Interviewer: The target is an AsnC family transcriptional regulator from Pseudomonas: MRKLERRGVIRGYGAIIDQHKVAPGVSLLVLAALSNQSGRAAQKAFEATLHNCPEVHECQLISGHFDYSLRLHCRDMEHYRLLSERWMNDDTLHIDKLVAHPVLAEVKTMAR

The starting antibody Fv, with its heavy chain (HC) and light chain (LC) each numbered sequentially, is: VH: QITLKESGPTLVKPTQTLTLTCTVSGFSLTSYIVHWIRQPPGKALEWLGVIYVKGTTNYNAAFMSRLTITKDNSKNQVVLTMNNMDPVDTATYYCARLLHSLYILDYWGQGTLVTVSS VL: DIQMTQSPSSLSASVGDRVTITCKASQDIYYFLAWYQQKPGKAPKLLIYDGTKRYTGVPDRFSGSGYGTDFTFTISSLQPEDIATYFCQQYANSPLTFGQGTKLEIK

Folding the sequences together gives this model.
């Protein structure tokens, strides 16, 4: 372990946490599409908003019909509704579409 | 510099209609949401309503029968109209800007005291 | 409507004291709570948002904590310029509602 850390192959250590056992709540996969006219400034504003949001655990820029894939953990679906309305009402984010899929089960995961 | 300023009459007789104008500077009403809030003397602040960027409104149910909020984006003005004023409506009236990304009221006007008495 | 109950309604403290004000929501508001300072004849100033985060330019002595229904606002070391009324506000649900305020005085 120490040799791999000194070479930079191992950048750190982490635990695999079952969020449902640590805190009650719901996990969601959320897909976001920004408008075609959004540009990099809207992407930066959207990404900055996500960085300030403790519910957002993961965010990837993706290809296809959606621009971002997000992994969220909320207390309940009402919590998610409040958060998503906050985002949709912010015209500076230029969100065209926001589609949420509650995660029913973690079939396979890996350490982060 | 971001500012909001409320203007209008400071004295209104019972049953009359109050009209207040919020003039904004340093930001655009095409990009930011404005709220109206009042504070009766010695009492808690009361939220009156909001006008969204696209011009739709949401009012506190307690006031919605006599409250109208409109805006003119080119004049940088948001207008509050409240019908059938009563002495209990005596308050300092504020307009405030919503900060979109945090959903908080970050800039407030200085307020205008409106007294309702005969 | 979500009721916001503040305690205490008034408070007198000495310079350098730790001051604590509480705010209780009638239902779960998660972290959607702000704290304001209002000096006489002045507009409210935002201090704390999302329960715990200091707004830009707010001194370190001001802090907030809590989640759900029970929230606490703290001034770690009271200064003479901190004479004001402090109040909480929820923004989880419409209508937006405010605590009745806590008047803070220096003795």
């Amino acid at each position: 372990m120490r040799k791999l850390e000194r070479r930079g192959v191992i950048r750190g250590y982490g635990a695999i946490i079952d969020q449902h056992k640590v805190a009650p709540g719901v996990s969601l996969l959320v897909l976001a599409a920004l408008s075609n006219q959004s540009g990099r400034a809207a992407q930066k504003a959207f990404e900055a908003t996500l960085h300030n949001c403790p519910e957002v655990h993961e965010c990837q820029l993706i290809s296809g019909h959606f621009d971002y894939s997000l992994r969220l953990h909320c207390r309940d679906m009402e919590h998610y509704r409040l958060l998503s309305e906050r985002w949709m009402n912010d015209d500076t984010l230029h969100i065209d579409k926001l589609v949420a899929h509650p995660v029913l089960a973690e079939v396979k995961t890996m350490a982060r | 510099q971001i500012t909001l300023k409320e203007s209008g009459p400071t004295l209104v007789k019972p049953t009359q209609t109050l009209t207040l104008t919020c003039t904004v500077s340093g930001f655009s009403l095409t990009s930011y949401i404005v709220h109206w809030i009042r504070q009766p003397p010695g009492k808690a602040l009361e939220w009156l309503g909001v006008i969204y960027v696209k011009g739709t409104t949401n009012y506190n149910a307690a006031f919605m029968s006599r409250l109208t909020i409109t805006k003119d984006n080119s004049k940088n003005q948001v207008v509050l109209t409240m019908n059938n004023m009563d002495p209990v409506d005596t308050a300092t009236y504020y307009c405030a800007r919503l900060l979109h990304s945090l959903y908080i009221l970050d800039y407030w006007g200085q307020g205008t005291l409106v007294t309702v008495s005969s | 409507d979500i009721q916001m109950t503040q305690s205490p309604s008034s408070l007198s403290a000495s310079v350098g004291d730790r001051v604590t004000i509480t705010c209780k929501a009638s239902q779960d508001i998660y972290y959607f709570l702000a704290w304001y300072q209002q000096k006489p004849g002045k507009a409210p100033k935002l201090l704390i948002y999302d329960g715990t985060k200091r707004y830009t330019g707010v001194p370190d002595r001001f802090s907030g904590s809590g989640y759900g229904t029970d929230f606490t606002f703290t001034i770690s070391s009271l200064q003479p310029e901190d004479i004001a009324t402090y109040f909480c506000q929820q923004y989880a649900n419409s209508p937006l509602t405010f605590g009745q305020g806590t008047k803070l005085e220096i003795k």

Designer: All structures and binding outcomes here are computed, and none has been measured.

Interviewer: I only have budget for designs that improve binding. Does LC Tyr31Leu qualify?

Designer: It doesn't; predicted binding goes down. In CDR-L1, Tyr31 rests against target Pro54 and Glu55 and hydrogen-bonds to Glu55. Leucine lacks both the ring and the hydroxyl, and the design has no reliable pose. The starting design remains the baseline.

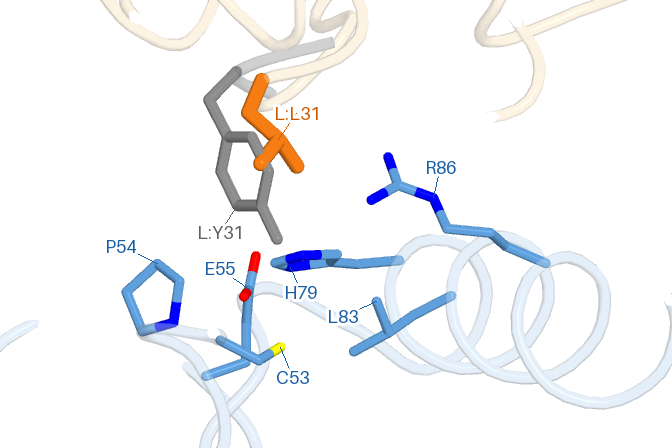
LC Tyr31Leu near target Pro54 and Glu55, with the old side chain gray, the new one orange and target residues blue. These views use one predicted model apiece and draw its polar contacts as dashes; only those that persist from model to model count as bonds in the text.

Interviewer: Would LC Ala92Ser bind better or worse than the baseline?

Designer: Worse, by prediction. Ala92 in CDR-L3 only grazes target Leu82, and the serine design cannot be placed with confidence. A hydroxyl may suit that hydrophobic neighbor poorly, though so faint a contact explains little.

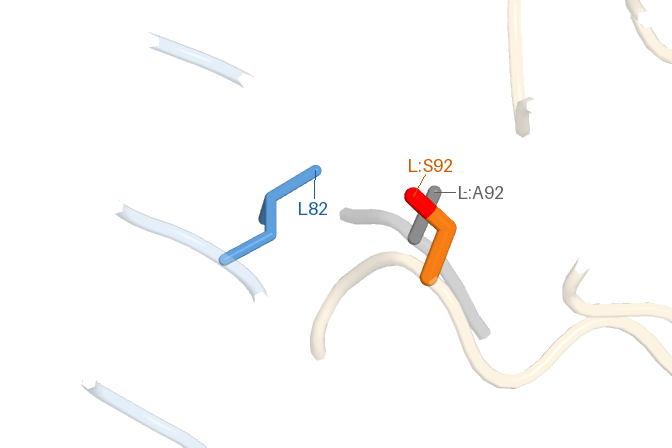
LC Ala92Ser beside target Leu82.

Interviewer: Is binding impaired by LC Tyr30Arg?

Designer: Yes, it is predicted to be. Tyr30 in CDR-L1 lies against target Arg75, Asp76, His79 and Leu82, with a hydrogen bond to Asp76. With arginine, no convincing pose emerges. It probably fits this patch less well than a ring, and it brings positive charge toward Arg75.

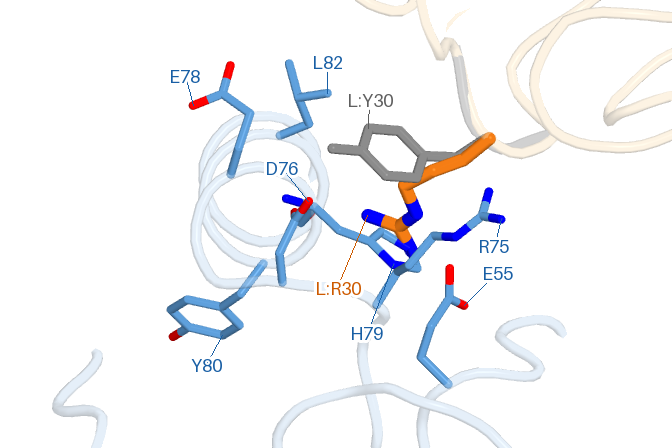
LC Tyr30Arg overlaid on the earlier pose, with target Arg75, Asp76, His79 and Leu82.

Interviewer: Does LC Asn93Lys weaken binding?

Designer: No, it greatly strengthens predicted binding and becomes the baseline. Asn93 in CDR-L3 has no lasting contact, whereas lysine lies against target Leu82, plausibly using its long hydrocarbon stem. Elsewhere, HC Ile33 now meets target Asp90 and Thr92, and HC Tyr52 meets target Asn89, while HC His100 gives up its hydrogen bond and packing with Asp90. The gain may owe much to this wider rearrangement.

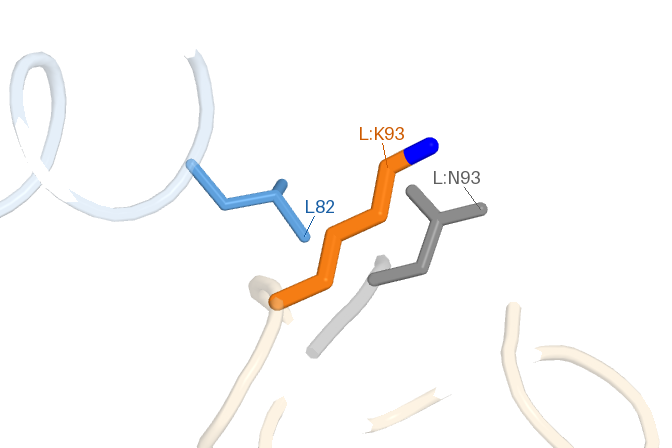
LC Asn93Lys beside target Leu82.

Interviewer: How would binding shift if the binder took on HC Ser101His?

Designer: It is expected to weaken. Ser101 in CDR-H3 brushes target Ala48, Thr49 and Asn52; histidine meets target Asp90 instead, in a shifted pose. HC Tyr103 gains a hydrogen bond to target Asn89, and the HC Leu102 backbone gains one to target Arg86. These apparently don't make up for losing the HC Ile33 and Tyr52 contacts.

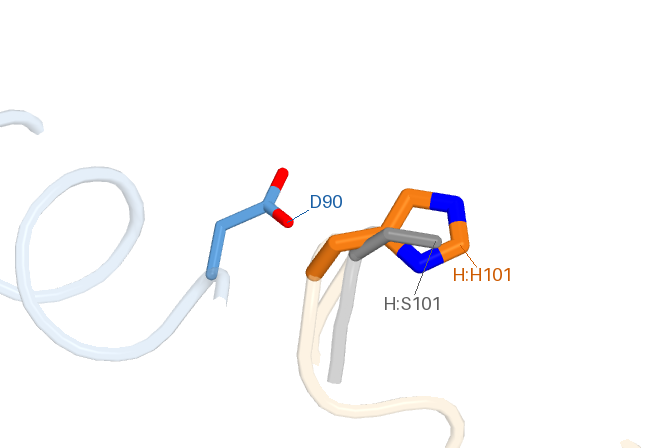
HC Ser101His beside target Asp90, with the old binder overlaid on the new pose.

Interviewer: Does HC Ser101Asn retain less affinity than the baseline?

Designer: Yes, its predicted affinity is lower. Asparagine also meets target Asp90 as the pose moves. LC Asp50 gains a salt bridge with target Arg86 and LC Phe32 reaches target Leu82, but HC Ile33 and Tyr52 again disengage, which may be the greater cost.

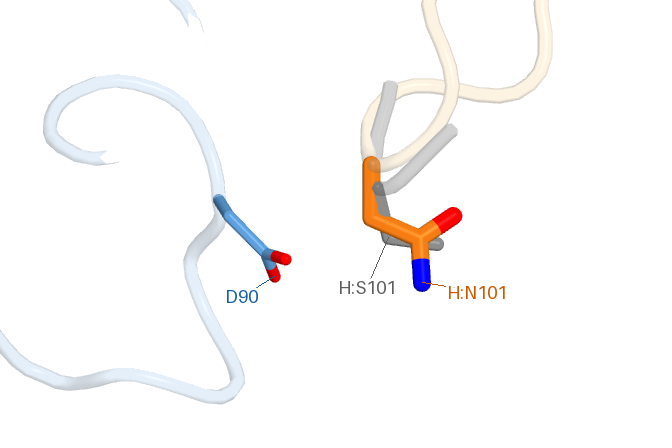
HC Ser101Asn beside target Asp90, with the old binder overlaid on the new pose.

Interviewer: Does HC His100Ala qualify as an improvement?

Designer: It doesn't; computed binding falls. In the baseline, this CDR-H3 histidine only skims target Ala45, Thr49, Asp90, Thr92 and Leu93. Alanine settles against target Asn89, while HC Ile33 and Tyr52 lose their hold. The histidine's bulk may help position the heavy chain despite its light contacts.

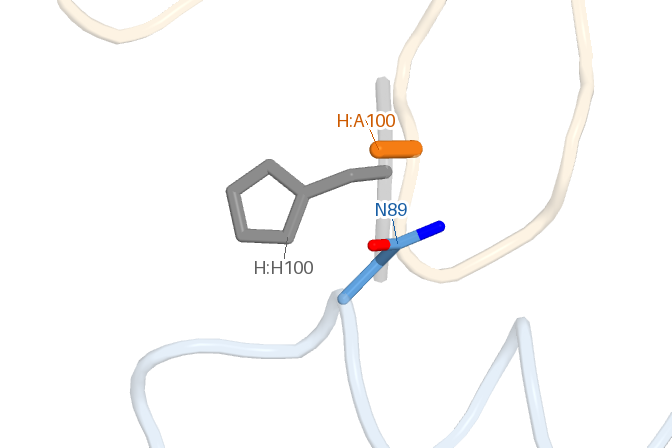
HC His100Ala beside target Asn89, with the old binder overlaid on the new pose.

Interviewer: Would LC Ala92Val bind better or worse?

Designer: Worse than the baseline, in the prediction. Alanine lightly touches target Leu82 and Arg86, and valine presses more firmly on Leu82. However, the LC Tyr91 backbone loses its hydrogen bond to Arg86, HC Ile33 leaves target Asp90, and HC Tyr52 leaves target Asn89. Since serine also fares worse, this position seems to favor a very small side chain.

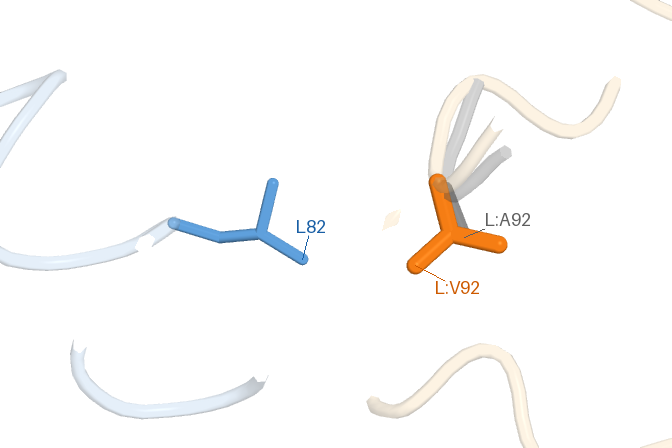
LC Ala92Val beside target Leu82, with the old binder overlaid on the new pose.

Interviewer: Is binding impaired by HC Tyr52Asp?

Designer: Yes, predicted binding is severely impaired. Tyr52 in CDR-H2 rests on target Asn89, and the aspartate design finds no dependable pose. It removes a broad ring and puts negative charge near target Asp90 and Asp91, so lost packing and repulsion could both contribute.

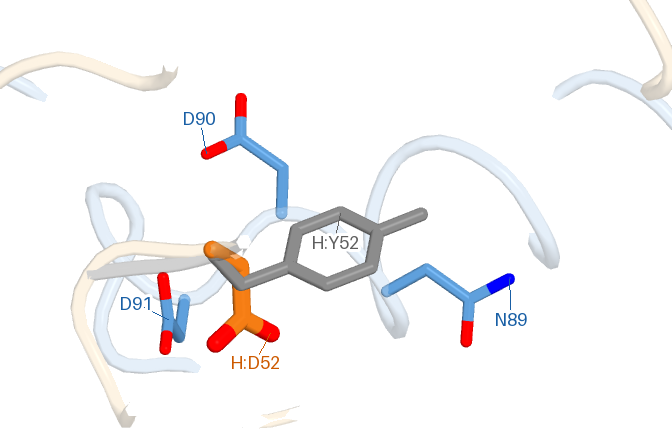
HC Tyr52Asp overlaid on the earlier pose, with target Asn89, Asp90 and Asp91.

Interviewer: Does HC Ser101Ile weaken binding?

Designer: Yes, it is predicted to. Isoleucine makes firm contact with target Ala48 and Asn52, which serine only brushes, yet HC Ile33 and Tyr52 come away. Histidine, asparagine and isoleucine differ in chemistry but all cost those contacts, suggesting that position 101 needs to stay small.

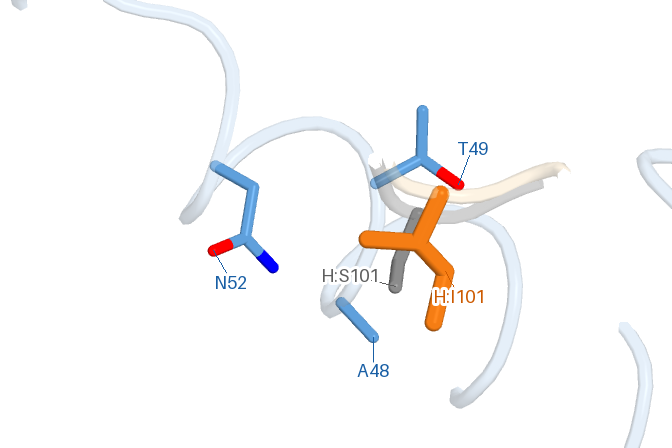
HC Ser101Ile near target Ala48, Thr49 and Asn52.

Interviewer: How would binding shift with LC Asp28Ser?

Designer: It is expected to weaken sharply. Asp28 in CDR-L1 forms a salt bridge with target Arg75, although it also sits near the like-charged target Asp76. Neutral serine leaves the pose uncertain, so the attraction to Arg75 appears to outweigh any repulsion from Asp76.

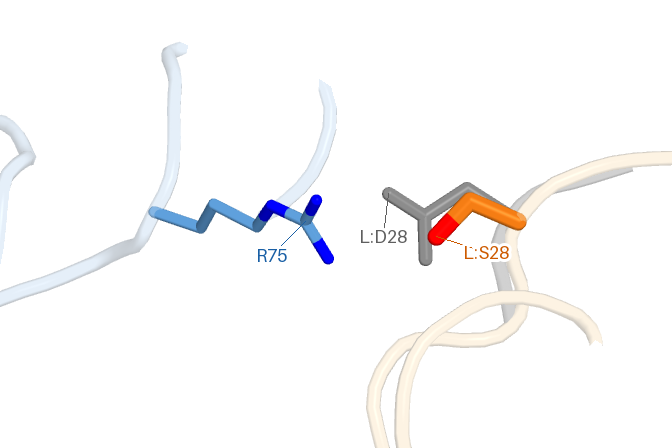
LC Asp28Ser overlaid on the earlier pose, with target Arg75.

Interviewer: Does LC Tyr31Phe retain less affinity than the baseline?

Designer: Yes, far less by prediction. Phenylalanine keeps the ring that meets target Pro54 and Glu55 but cannot hydrogen-bond to Glu55, and no trustworthy pose results. Together with the leucine design, this points to the tyrosine hydroxyl as important.

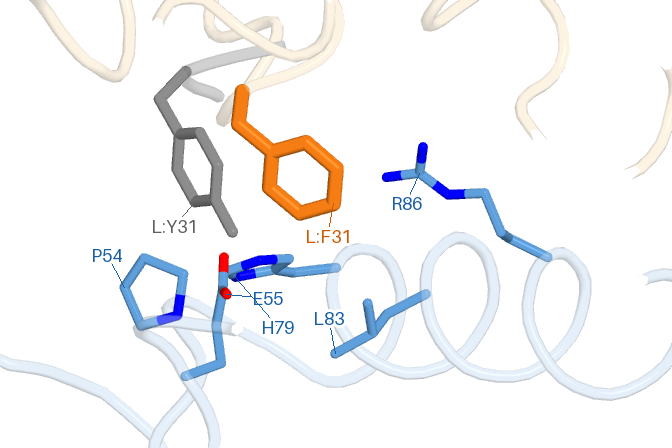
LC Tyr31Phe near target Pro54 and Glu55.

Interviewer: Does HC Ile33Asn earn a place in my budget?

Designer: It doesn't; modelled binding goes down. Ile33 in CDR-H1 sits against target Asp90 and Thr92, whereas asparagine holds no steady contact. HC Tyr52 also leaves target Asn89, and HC Val53 leaves target Asp91 and Thr92. Isoleucine's nonpolar bulk seems to help seat its neighbors on this target loop.

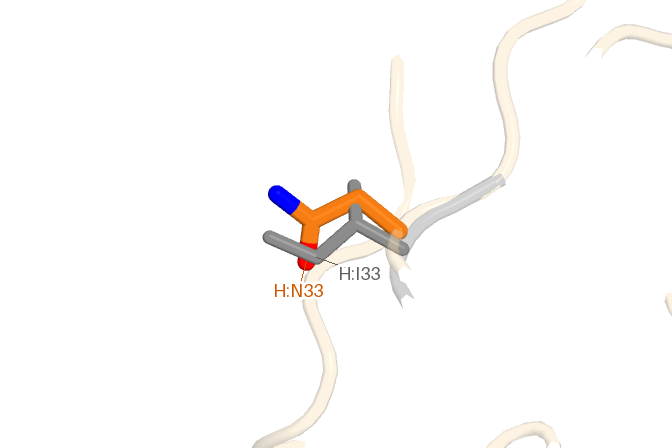
HC Ile33Asn with the old binder overlaid on the new pose and no target residue close enough to draw.

Interviewer: Would HC Tyr103Lys bind better or worse?

Designer: The prediction is worse. Tyr103 in CDR-H3 lies against target Arg86 and Asp90 and hydrogen-bonds to Asp90. Lysine instead forms a salt bridge with target Glu85, and the pose shifts. HC Ser101, HC Leu102 and LC Phe32 pick up contacts, but HC Ile33 and Tyr52 lose theirs. The new charge pair apparently cannot pay for that rearrangement.

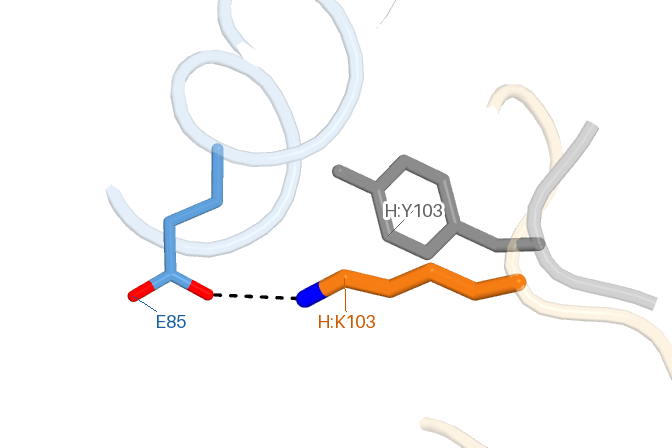
HC Tyr103Lys beside target Glu85, with the old binder overlaid on the new pose.

Interviewer: Is binding impaired by HC Val53Thr?

Designer: Yes, computed binding suffers. Val53 in CDR-H2 touches target Thr92, and its backbone hydrogen-bonds to target Asp91. Threonine has a similar shape but keeps neither contact, and HC Ile33 and Tyr52 detach too. Trading a methyl for a hydroxyl may spoil the packing that holds this backbone in place.

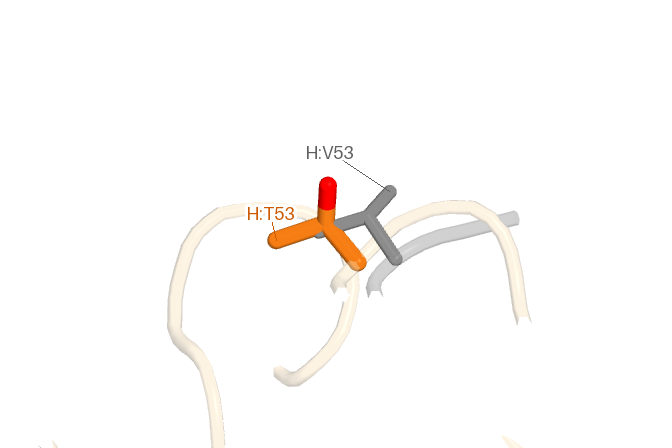
HC Val53Thr with the old binder overlaid on the new pose and no target residue close enough to draw.

Interviewer: Does LC Asp28Gly weaken binding?

Designer: Yes, the predicted loss is large. Glycine gives up the salt bridge with target Arg75 and makes no stable contact, though HC His100 gains packing against target Thr92. Serine and glycine both remove the negative charge, making that the likeliest shared cause.

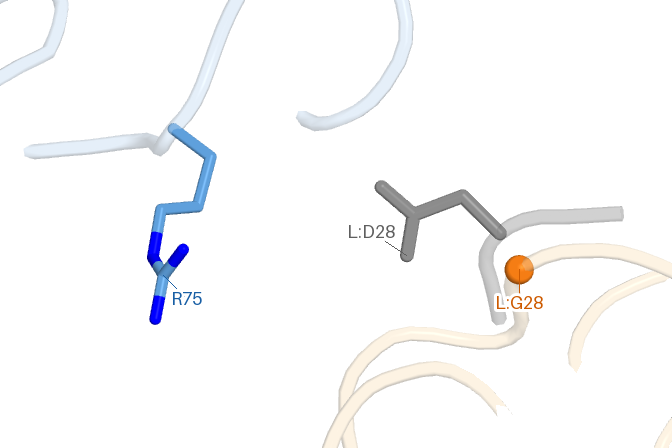
LC Asp28Gly near target Arg75.

Interviewer: How would binding shift with HC Thr56Arg?

Designer: It is expected to strengthen, and the mutation joins LC Asn93Lys in the baseline. Thr56 in CDR-H2 has no consistent contact. The longer arginine reaches target Asn89, lying against it and hydrogen-bonding to its backbone. HC Val53 adds packing with target Asp91, and LC Asp28 is no longer close to target Asp76. Positive charge may also suit the acidic loop beside Asn89, although no salt bridge appears there.

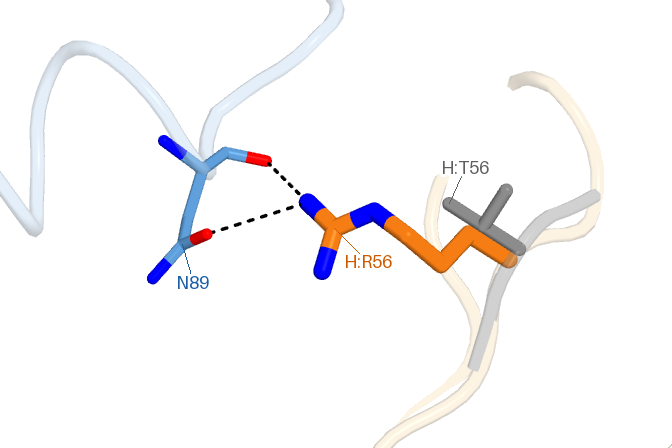
HC Thr56Arg beside target Asn89.

Interviewer: Does LC Phe32Trp retain less affinity than this baseline?

Designer: No, it is predicted to hold more, and it is carried forward. Phe32 in CDR-L1 contacts target His79 and Arg86. Tryptophan keeps those and adds target Leu82 and Leu83, so its larger ring probably covers this hydrophobic helix face more fully. HC Tyr103 also reaches target Thr49, while LC Asp28 is again near target Asp76.

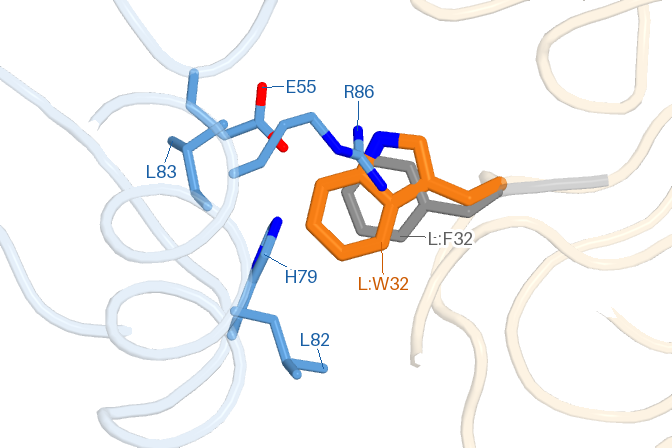
LC Phe32Trp among target His79, Leu82, Leu83 and Arg86.

Interviewer: Which design ranks highest overall?

Designer: LC Asn93Lys + HC Thr56Arg + LC Phe32Trp, which has a confidently modelled interface and is predicted to bind far better than the start: VH: QITLKESGPTLVKPTQTLTLTCTVSGFSLTSYIVHWIRQPPGKALEWLGVIYVKGRTNYNAAFMSRLTITKDNSKNQVVLTMNNMDPVDTATYYCARLLHSLYILDYWGQGTLVTVSS VL: DIQMTQSPSSLSASVGDRVTITCKASQDIYYWLAWYQQKPGKAPKLLIYDGTKRYTGVPDRFSGSGYGTDFTFTISSLQPEDIATYFCQQYAKSPLTFGQGTKLEIK

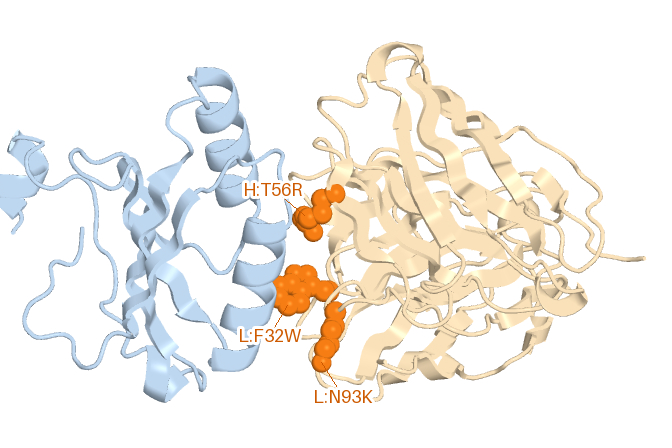
The final complex, with the target pale blue, the binder pale orange and the side chains that differ from the start as orange spheres.

Interviewer: What does this target want from a binder?

Designer: On the LC, the predictions favor a negative charge at 28 for target Arg75, and tyrosines at 30 and 31 that pack and hydrogen-bond with target Asp76 and Glu55, respectively. Around target Leu82, they favor a large aromatic ring at LC 32, a long lysine at LC 93 and a small alanine at LC 92.

On the HC, they favor a close fit to the target stretch from Asn89 to Thr92, through nonpolar Ile33 and Val53, aromatic Tyr52 and Tyr103, and a long hydrogen-bond donor, Arg56. They also prefer keeping HC His100 and a small Ser101.

They disfavor neutralizing LC Asp28, removing the LC Tyr31 hydroxyl, replacing interface tyrosines with charged residues, and making HC 33 or 53 polar. A new local contact tends not to help predicted binding when the heavy chain loses its hold on that target stretch.